# Side-chain chemistry at a nanobody interface with alpha-ribazole phosphatase

The site examined on alpha-ribazole phosphatase from Pseudomonadota posed a problem of mixed chemistry. Proline and aromatic rings lay among acidic and basic side chains, so a binder had to cover nonpolar surface while accommodating groups that are costly to remove from water. Variants of a nanobody (VHH) were compared at this site, each against the best design so far, termed the baseline. All structures and effects on binding came from computation rather than experiment.

Target sequence: MPLHSLWLLRHGQSAANAGAVTAEAGASPLTELGRQQASRAALEVGRPPDLVVASPFLRARETAEPILRKWPDTPVETWPIHEFTYLSAAKCAGLDVFQRRPLADAYWQRADPHYCDGDDAESFAEFAQRLRDFDARVRALSGFVVAVGHGQFFHAYRRALAHGLATTPQWMRDFRQADLARPIENGQIVRIGPASLAHG

Starting nanobody: QVQLVESGGGLVQPGGSLRLSCAASGRLPSSDTINWVRQPPGKGLEWVSGIWPITGLATYADSVEGRFTIIRDNDKKMVYLQMTSLKTEDTAVYYCARTNSYSGKFEYEGQGTQVTVSS

In silico complex, binder last:
């Protein structure tokens, strides 16, 4: 049976989401609220997935745990569906979310899909390639798949399904504006049905 | 473009230890993993261990779990395979390879490093 249902679960609230300073990308753990959000998402998973995939980031792996505990025979894989890492972690070391905002604003104002902020960052074109690879990989699967990941990655994926994906300044600006206006929230499940995947 | 060059092989007795090194040059995409694969005499390649450099998340083949440890040092652009409790069946040419996580194909350019476990 081809891919029947794809659920995109944004990780629960992390320490970084709650304003904590983080030293390293991917190391921010879930808060107590984040664990509650993960448990509530697992309640929505009413039948065993045929596969769970999670990003390599701690907060995503922790968010997947209640689902895997509920369905212990479900296969789990780690895929490169981690968040868009467009600011250099070295440049952001020691900064809280408020201090990072001007850096993020400058990046999105530049809207250069090939700009890379440092050796420890990725360009938008590289991020877009991860989206294309994720799409190709899920289309080769069958059954019910739950992907546990991140807000910008999943928002961009859903937007790409609806509007196509282009590595252009305009696509970047439109995406940023849409994401700011209606972000995918911590613990939110976005359900992608066969009709959306058929248009590929 | 990433180049991976492995070193550190040698002759050891059963039960011994050895540390292999993999030097990375160039920029590694965040979607890639660094892996150790080996080719025992007269056999095909088999995967040994892999690591996500972005997080340090490590995975192991069942045959080496508990005996081998894969370690990253991003500042030095190095990945190591610390091997302990070596057995004669660990004898192989060991390669350091990158994998695009989506394709599953191992990419390596080195000649490998020979590990020989014999009494």
């Amino acid at each position: 049976m081809p891919l029947h249902s794809l659920w995109l679960l944004r990780h629960g609230q992390s320490a970084a989401n709650a304003g904590a300073v983080t030293a390293e990308a991917g190391a921010s753990p879930l808060t107590e609220l984040g664990r509650q959000q993960a448990s509530r998402a697992a309640l929505e998973v009413g039948r065993p997935p045929d596969l769970v995939v999670a990003s390599p980031f701690l907060r995503a792996r922790e968010t997947a745990e209640p689902i895997l505990r509920k369905w212990p025979d479900t296969p789990v894989e780690t895929w490169p569906i981690h968040e868009f890492t467009y600011l250099s972690a070295a440049k952001c070391a020691g900064l809280d979310v408020f201090q990072r905002r001007p850096l993020a604003d400058a990046y999105w104002q530049r809207a250069d899909p090939h700009y890379c902020d440092g050796d420890d960052a990725e360009s938008f074109a590289e991020f877009a390639q991860r989206l294309r690879d994720f799409d190709a990989r899920v289309r080769a699967l069958s059954g019910f798949v739950v992907a546990v990941g991140h807000g910008q990655f999943f928002h961009a994926y859903r937007r790409a399904l609806a509007h196509g994906l282009a590595t252009t300044p305009q696509w970047m600006r439109d995406f940023r504006q849409a994401d700011l206006a209606r972000p995918i929230e911590n613990g939110q499940i976005v359900r992608i049905g066969p009709a959306s995947l058929a248009h590929g | 473009q990433v180049q991976l060059v492995e070193s550190g092989g040698g002759l050891v007795q059963p039960g011994g230890s050895l540390r292999l090194s993999c030097a990375a040059s160039g920029r590694l995409p965040s979607s890639d993993t660094i892996n150790w694969v080996r080719q025992p005499p007269g056999k095909g390649l088999e995967w040994v261990s892999g690591i996500w450099p972005i997080t340090g998340l490590a995975t192991y083949a069942d045959s080496v779990e508990g005996r081998f440890t894969i370690i990253r040092d991003n500042d030095k652009k190095m990945v190591y395979l610390q091997m302990t409790s070596l057995k004669t069946e660990d004898t192989a040419v060991y390669y350091c390879a990158r994998t695009n996580s989506y394709s599953g194909k191992f990419e390596y350019e080195g000649q490998g490093t020979q590990v020989t476990v014999s009494s």

Residues are numbered sequentially along each chain, without an antibody numbering scheme. In the starting model, binder Trp52, Ile54, Thr55 and Leu57 covered a patch formed by target Pro56, Phe57, Arg61 and Thr78 through Pro80. Binder Tyr102 lay against target Pro80 and a neighboring helix, while binder Arg27 and Arg72 paired with target Glu126 and Glu24, respectively.

## Round 1: L57Y

The L57Y edit was predicted to stabilize the complex and was carried forward. Binder Leu57 had rested against target Arg61 alone, whereas tyrosine also reached target Pro56. A flat aromatic ring can lie against both proline and arginine, which probably explained the gain.

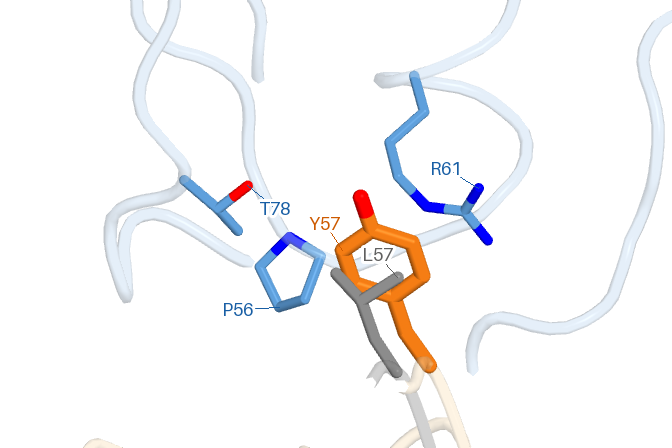
L57Y beside target Pro56, Arg61 and Thr78, with the old side chain in gray, the new one in orange and target residues in blue. Each close-up shows one of several predicted models, with close polar atoms joined by dashes; only those that persist from model to model count as bonds in the text.

## Round 2: Y57W

With Y57W, the complex was predicted to be destabilized, so tyrosine stayed. Tryptophan retained the contacts with target Pro56 and Arg61 and extended to Thr78. The contacts did not explain the loss, but wider coverage was evidently no guarantee of a better design.

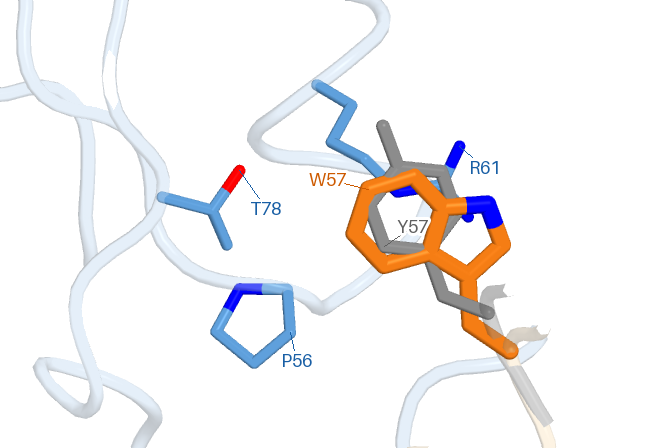
Y57W with target Pro56, Arg61 and Thr78.

## Round 3: S101G

S101G was predicted to stabilize the complex and joined the baseline. Binder Ser101 had only grazed target Asp133 in the preceding baseline, and glycine merely brushed target Thr78, Trp79 and Pro80.

The larger change was next door, where binder Tyr102 gained hydrogen bonds to the backbone of target Pro80 and Arg130 and packed against Ile81. Glycine may have let the loop seat this tyrosine better, outweighing a lost salt bridge between binder Lys77 and target Asp119.

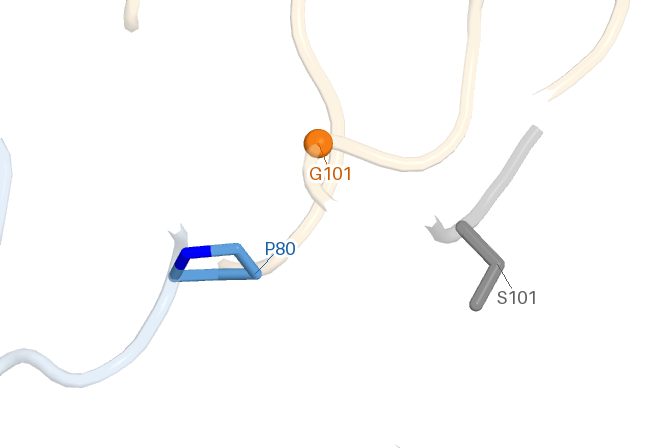
S101G near target Pro80, with the old binder superimposed on the new pose.

## Round 4: Y57E and Y102G

Together, Y57E and Y102G were predicted to destabilize the complex strongly, and neither was kept. Binder Glu57 formed a salt bridge with target Arg61 but gave up Pro56 and Thr78, both touched by tyrosine in this baseline.

Binder Gly102 scarcely reached target Arg137, whereas tyrosine had hydrogen-bonded to the target and packed against its Trp79, Pro80, Ile81, Asp133, Phe134 and Arg137. Emptying that space was probably costly, although the edits were not separated.

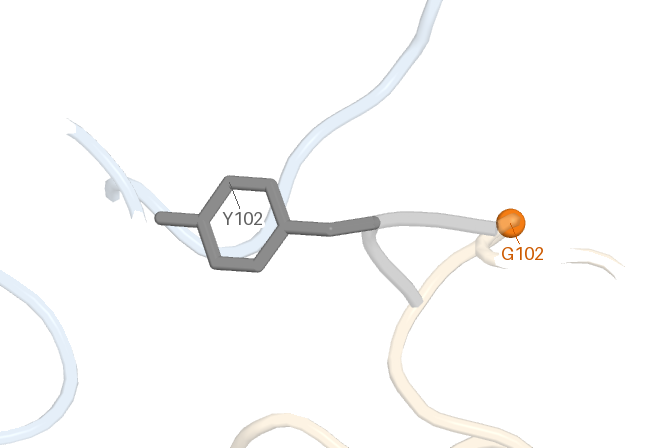
Y102G, with the old binder superimposed on the new pose and no target residue close enough to be drawn.

## Round 5: T55W and Y102N

A large destabilization was predicted for T55W with Y102N, leaving the baseline unchanged. The variant could not be placed reliably on the target, so its contacts were unknown. Tryptophan may have crowded target Pro56 and Phe57, where binder Thr55 had fitted, and asparagine was probably too short to replace binder Tyr102.

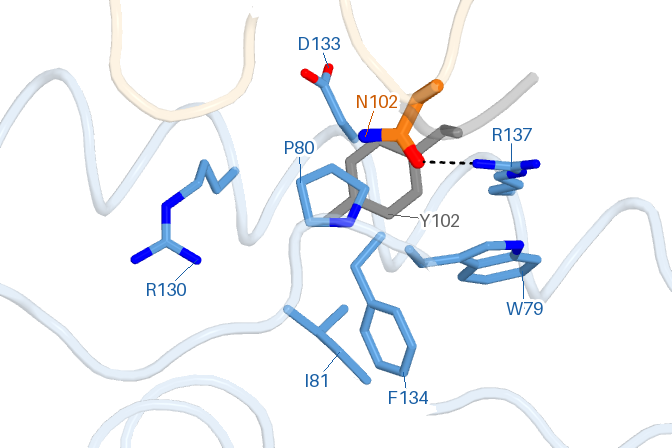
Y102N with target Trp79, Pro80, Ile81, Arg130, Asp133, Phe134 and Arg137.

## Round 6: S31T and T55S

Combining S31T and T55S left predicted stability essentially unchanged, and the baseline was retained. Binder Thr31 met target Pro80 and Arg130 as serine had. Binder Ser55 stayed against target Pro56 and Phe57, adding contact with Gly26 and a hydrogen bond to the Pro56 backbone. Binder Tyr102, however, lost the interactions acquired in round 3, so gains and losses may have cancelled.

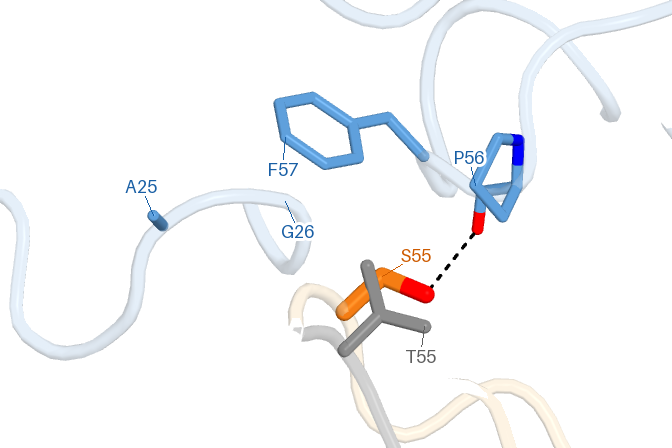
T55S with target Ala25, Gly26, Pro56 and Phe57.

## Round 7: R27N

R27N was predicted to destabilize the complex severely and was set aside. Binder Arg27 had formed a salt bridge with target Glu126 and a hydrogen bond to the backbone of target Ala121. Asparagine made no persistent contact, suggesting that a short, neutral side chain lacked the reach and charge suited to this acidic region.

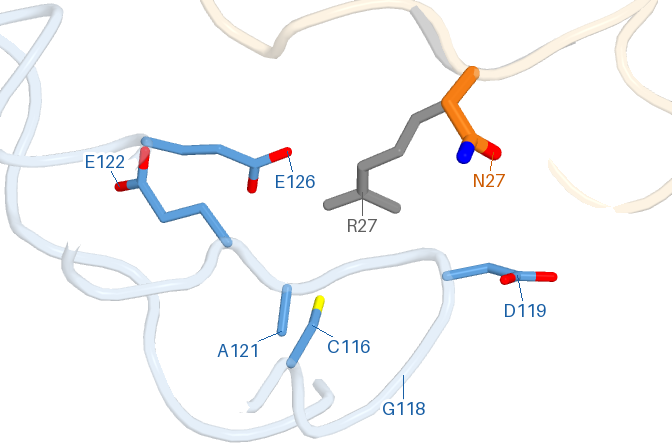
R27N near target Asp119, Ala121, Glu122 and Glu126.

## Round 8: Y57E and Y102L

The pairing of Y57E with Y102L was predicted to destabilize the complex greatly and was not adopted. No dependable binding pose emerged. The edits removed the binder's aromatic rings from beside target Pro56 and Pro80, plausibly weakening both patches at once, but the share due to each remained uncertain.

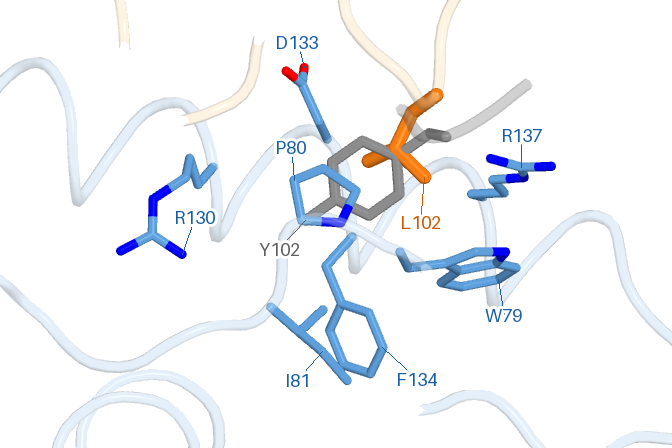
Y102L with target Trp79, Pro80, Ile81, Arg130, Asp133, Phe134 and Arg137.

## Round 9: R27K and G101S

Introducing R27K and G101S produced a large predicted destabilization, so the baseline stood. Binder Lys27 preserved arginine's bonds to target Ala121 and Glu126 and also touched Asp119, while binder Ser101 only skimmed target Pro80.

Binder Tyr102 lost its contact with target Ile81 and its hydrogen bonds to the Pro80 and Arg130 backbone. This reversal of round 3 supported an indirect role for glycine, although a cost from lysine could not be excluded.

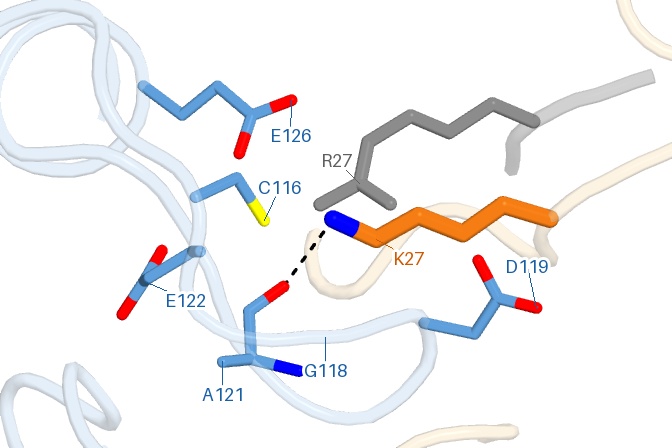
R27K near target Asp119, Ala121, Glu122 and Glu126.

## Round 10: Y57Q

The complex was predicted to be destabilized by Y57Q, which was dropped. Glutamine lay against target Arg61 and hydrogen-bonded to it, but left target Pro56 and Thr78. The new polar interaction apparently did not repay the loss of the ring's packing.

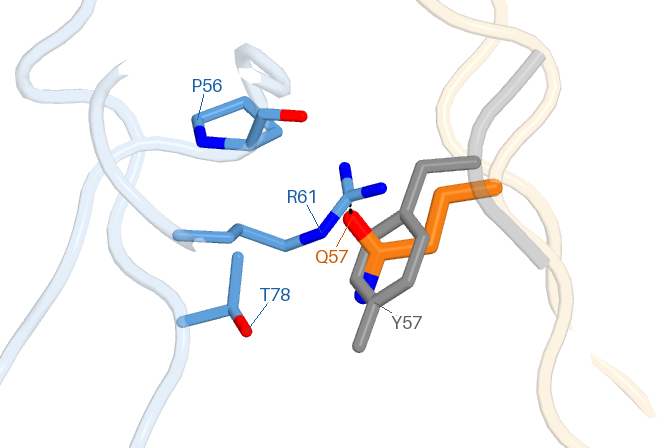
Y57Q with target Pro56, Arg61 and Thr78.

## Round 11: T55Y

T55Y was predicted to destabilize the complex sharply, and threonine remained. Tyrosine kept contact with target Phe57 and reached His82, forming a hydrogen bond there, but no longer touched Pro56. Binder Trp52 also parted from target Trp79, and binder Ile54 from target Phe57. The bulky ring seemed to gain its contacts at its neighbors' expense.

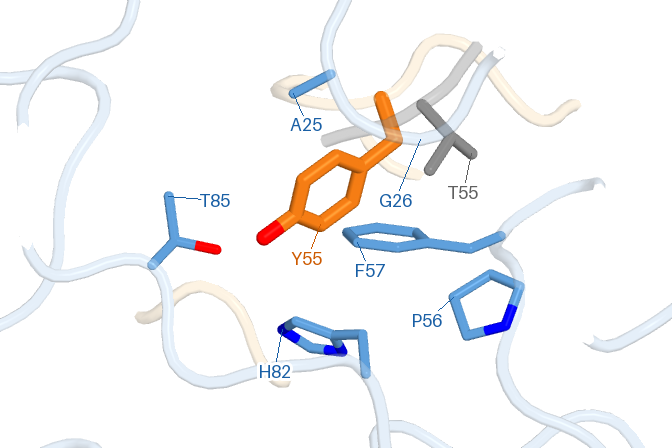
T55Y among target Gly26, Pro56, Phe57, His82 and Thr85.

## Round 12: Y102L

On its own, Y102L was predicted to destabilize the complex and was not retained. Leucine still packed against target Trp79, Pro80, Asp133 and Arg137, but lost Ile81, Phe134 and the hydrogen bonds made by tyrosine. An aliphatic side chain thus appeared to be only a partial substitute for the ring and hydroxyl. The milder loss than in round 8 implied that Y57E had contributed there.

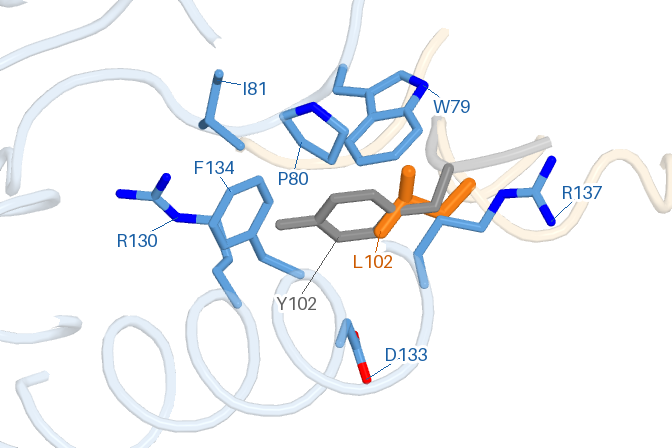
Y102L amid target Trp79, Pro80, Ile81, Arg130, Asp133, Phe134 and Arg137.

## Round 13: Y57N

For Y57N, the prediction was a destabilized complex, and the baseline kept tyrosine. Asparagine hydrogen-bonded to target Arg61 and the Pro56 backbone, but surrendered the packing against those residues and Thr78. As with glutamine, the bonds may have offered little net benefit because the same groups could bond to water when unbound.

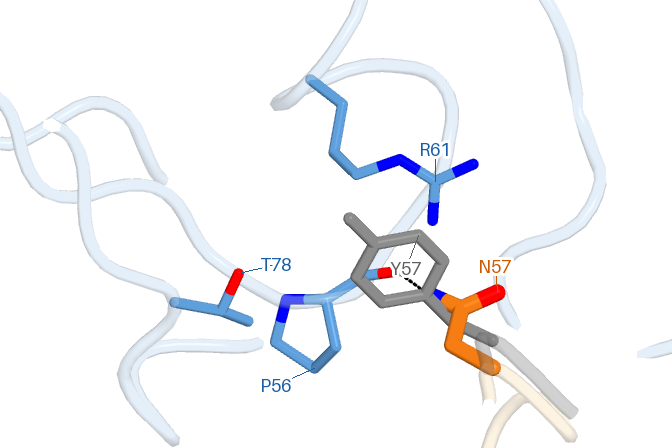
Y57N with target Pro56, Arg61 and Thr78.

## Round 14: D32Y and T55A

D32Y and T55A were jointly predicted to stabilize the complex, and both entered the baseline. Binder residue 32 had no lasting target contact as either aspartate or tyrosine. Binder Ala55 maintained threonine's packing against target Pro56 and Phe57. Elsewhere, binder Ile54 gained contact with target His82, and binder Tyr102 lost contact with target Ile81.

A smaller residue at 55 may have eased the fit, or replacing Asp32 may have altered the binder's loop or charge favorably. The contacts did not settle which edit deserved credit.

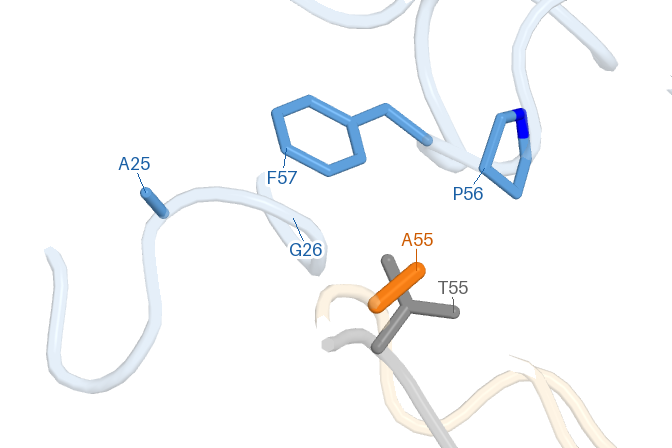
T55A with target Ala25, Gly26, Pro56 and Phe57.

## Round 15: W52N

Strong destabilization was predicted for W52N, which was discarded. Binder Trp52 had spanned target Pro56, Thr78, Trp79 and Pro80, whereas asparagine made only glancing contact with target His82. Binder Ile54 also lost target Phe57 and His82, and the backbone of binder Tyr102 no longer bonded to target Arg137. The broad indole ring therefore seemed to support the surrounding interface as well.

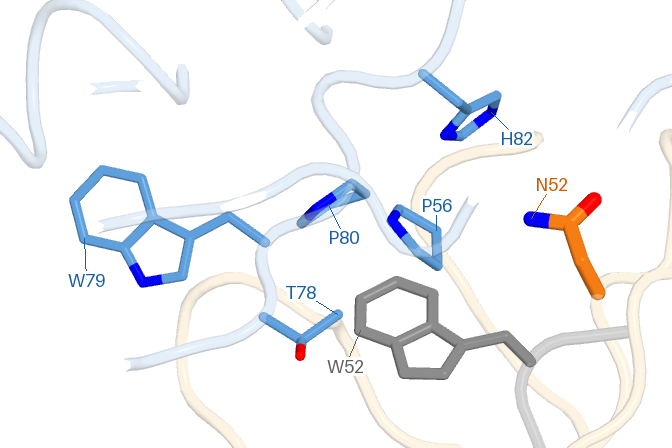
W52N with target Pro56, Thr78, Trp79, Pro80 and His82.

## Round 16: A55S and G104P

A55S with G104P was predicted to have no appreciable effect on stability, and the pair was not carried forward. Binder Ser55 packed against target Pro56 and Phe57 like alanine and added a hydrogen bond to the Pro56 backbone. Binder residue 104 lacked consistent target contact before and after. As in round 6, this extra bond came with no clear overall gain.

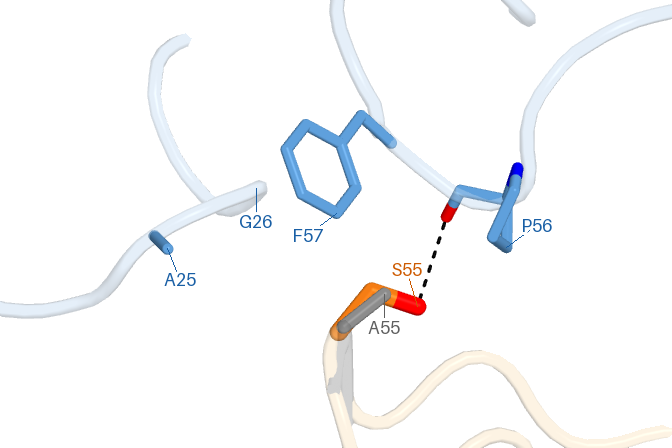
A55S with target Ala25, Gly26, Pro56 and Phe57.

## Round 17: R27N

Applied to the newer baseline, R27N was predicted to destabilize the complex, though less severely than in round 7, and arginine stayed. Binder Arg27 here bonded to the backbone of target Asp119 and Ala121 and paired with Glu126. Asparagine sustained none of these interactions. The smaller penalty had no clear explanation, although binder Tyr102 regained contact with target Ile81.

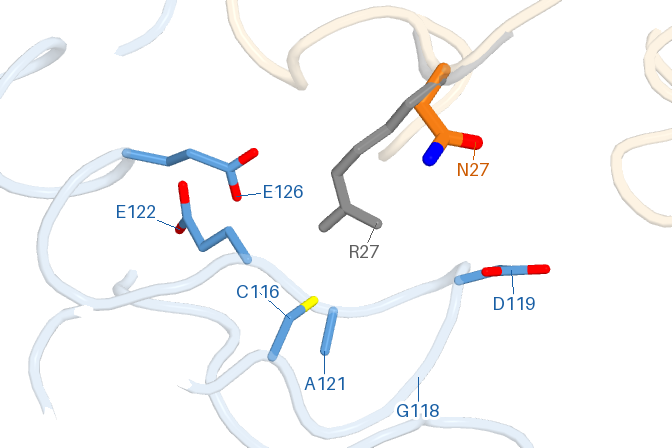
R27N beside target Asp119, Ala121, Glu122 and Glu126.

## Round 18: S31E

The S31E edit was predicted to destabilize the complex greatly and was rejected. Binder Ser31 had sat against target Pro80 and Arg130, but the glutamate variant yielded no trustworthy pose. Although glutamate can pair with arginine, it may have been too large for this space or repelled by nearby acidic groups such as target Asp119.

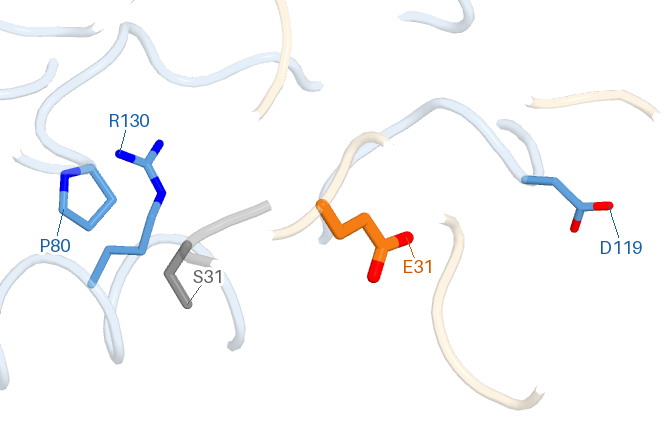
S31E near target Pro80, Asp119 and Arg130, with the variant superimposed on the earlier design's pose.

## The final design: D32Y, T55A, L57Y and S101G

The best design of the series was the baseline established in round 14. It was predicted to form a far more stable complex than the starting nanobody, and its interface was modelled with confidence.

Final nanobody: QVQLVESGGGLVQPGGSLRLSCAASGRLPSSYTINWVRQPPGKGLEWVSGIWPIAGYATYADSVEGRFTIIRDNDKKMVYLQMTSLKTEDTAVYYCARTNGYSGKFEYEGQGTQVTVSS

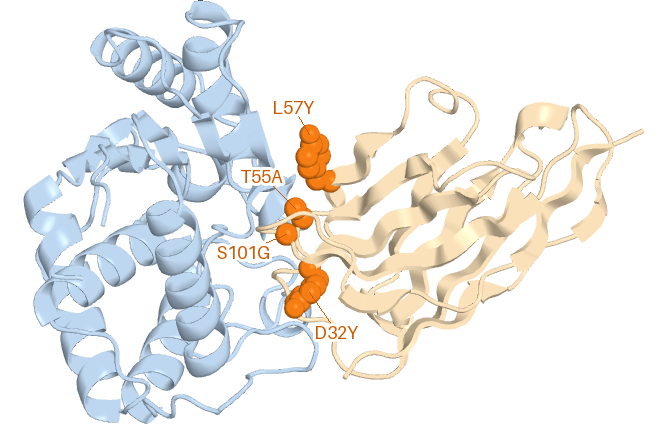
The whole final complex, with the target in pale blue, the binder in pale orange and side chains that differ from the start as orange spheres.

## What the predictions favored at this site

The predictions favored aromatic binder residues over the surface around target Pro56 and Pro80. Binder Trp52 bridged those prolines, and binder Tyr102 combined packing against the target helix with hydrogen bonds to target backbone. At binder position 57, tyrosine outranked leucine, tryptophan and both amides. The acidic region around target Glu126 was best served by the long, positively charged binder Arg27.

Elsewhere on the binder, the predictions preferred small residues: glycine at 101, apparently to position Tyr102, alanine or serine at 55, and serine or threonine at 31. Tyr32 was part of the best design, but its own contribution was unresolved. The changes to avoid were bulk at 55, glutamate at 31, a short neutral residue at 27, and replacement of the rings at 52, 57 or 102 with smaller side chains, even where the exchange offered a new hydrogen bond.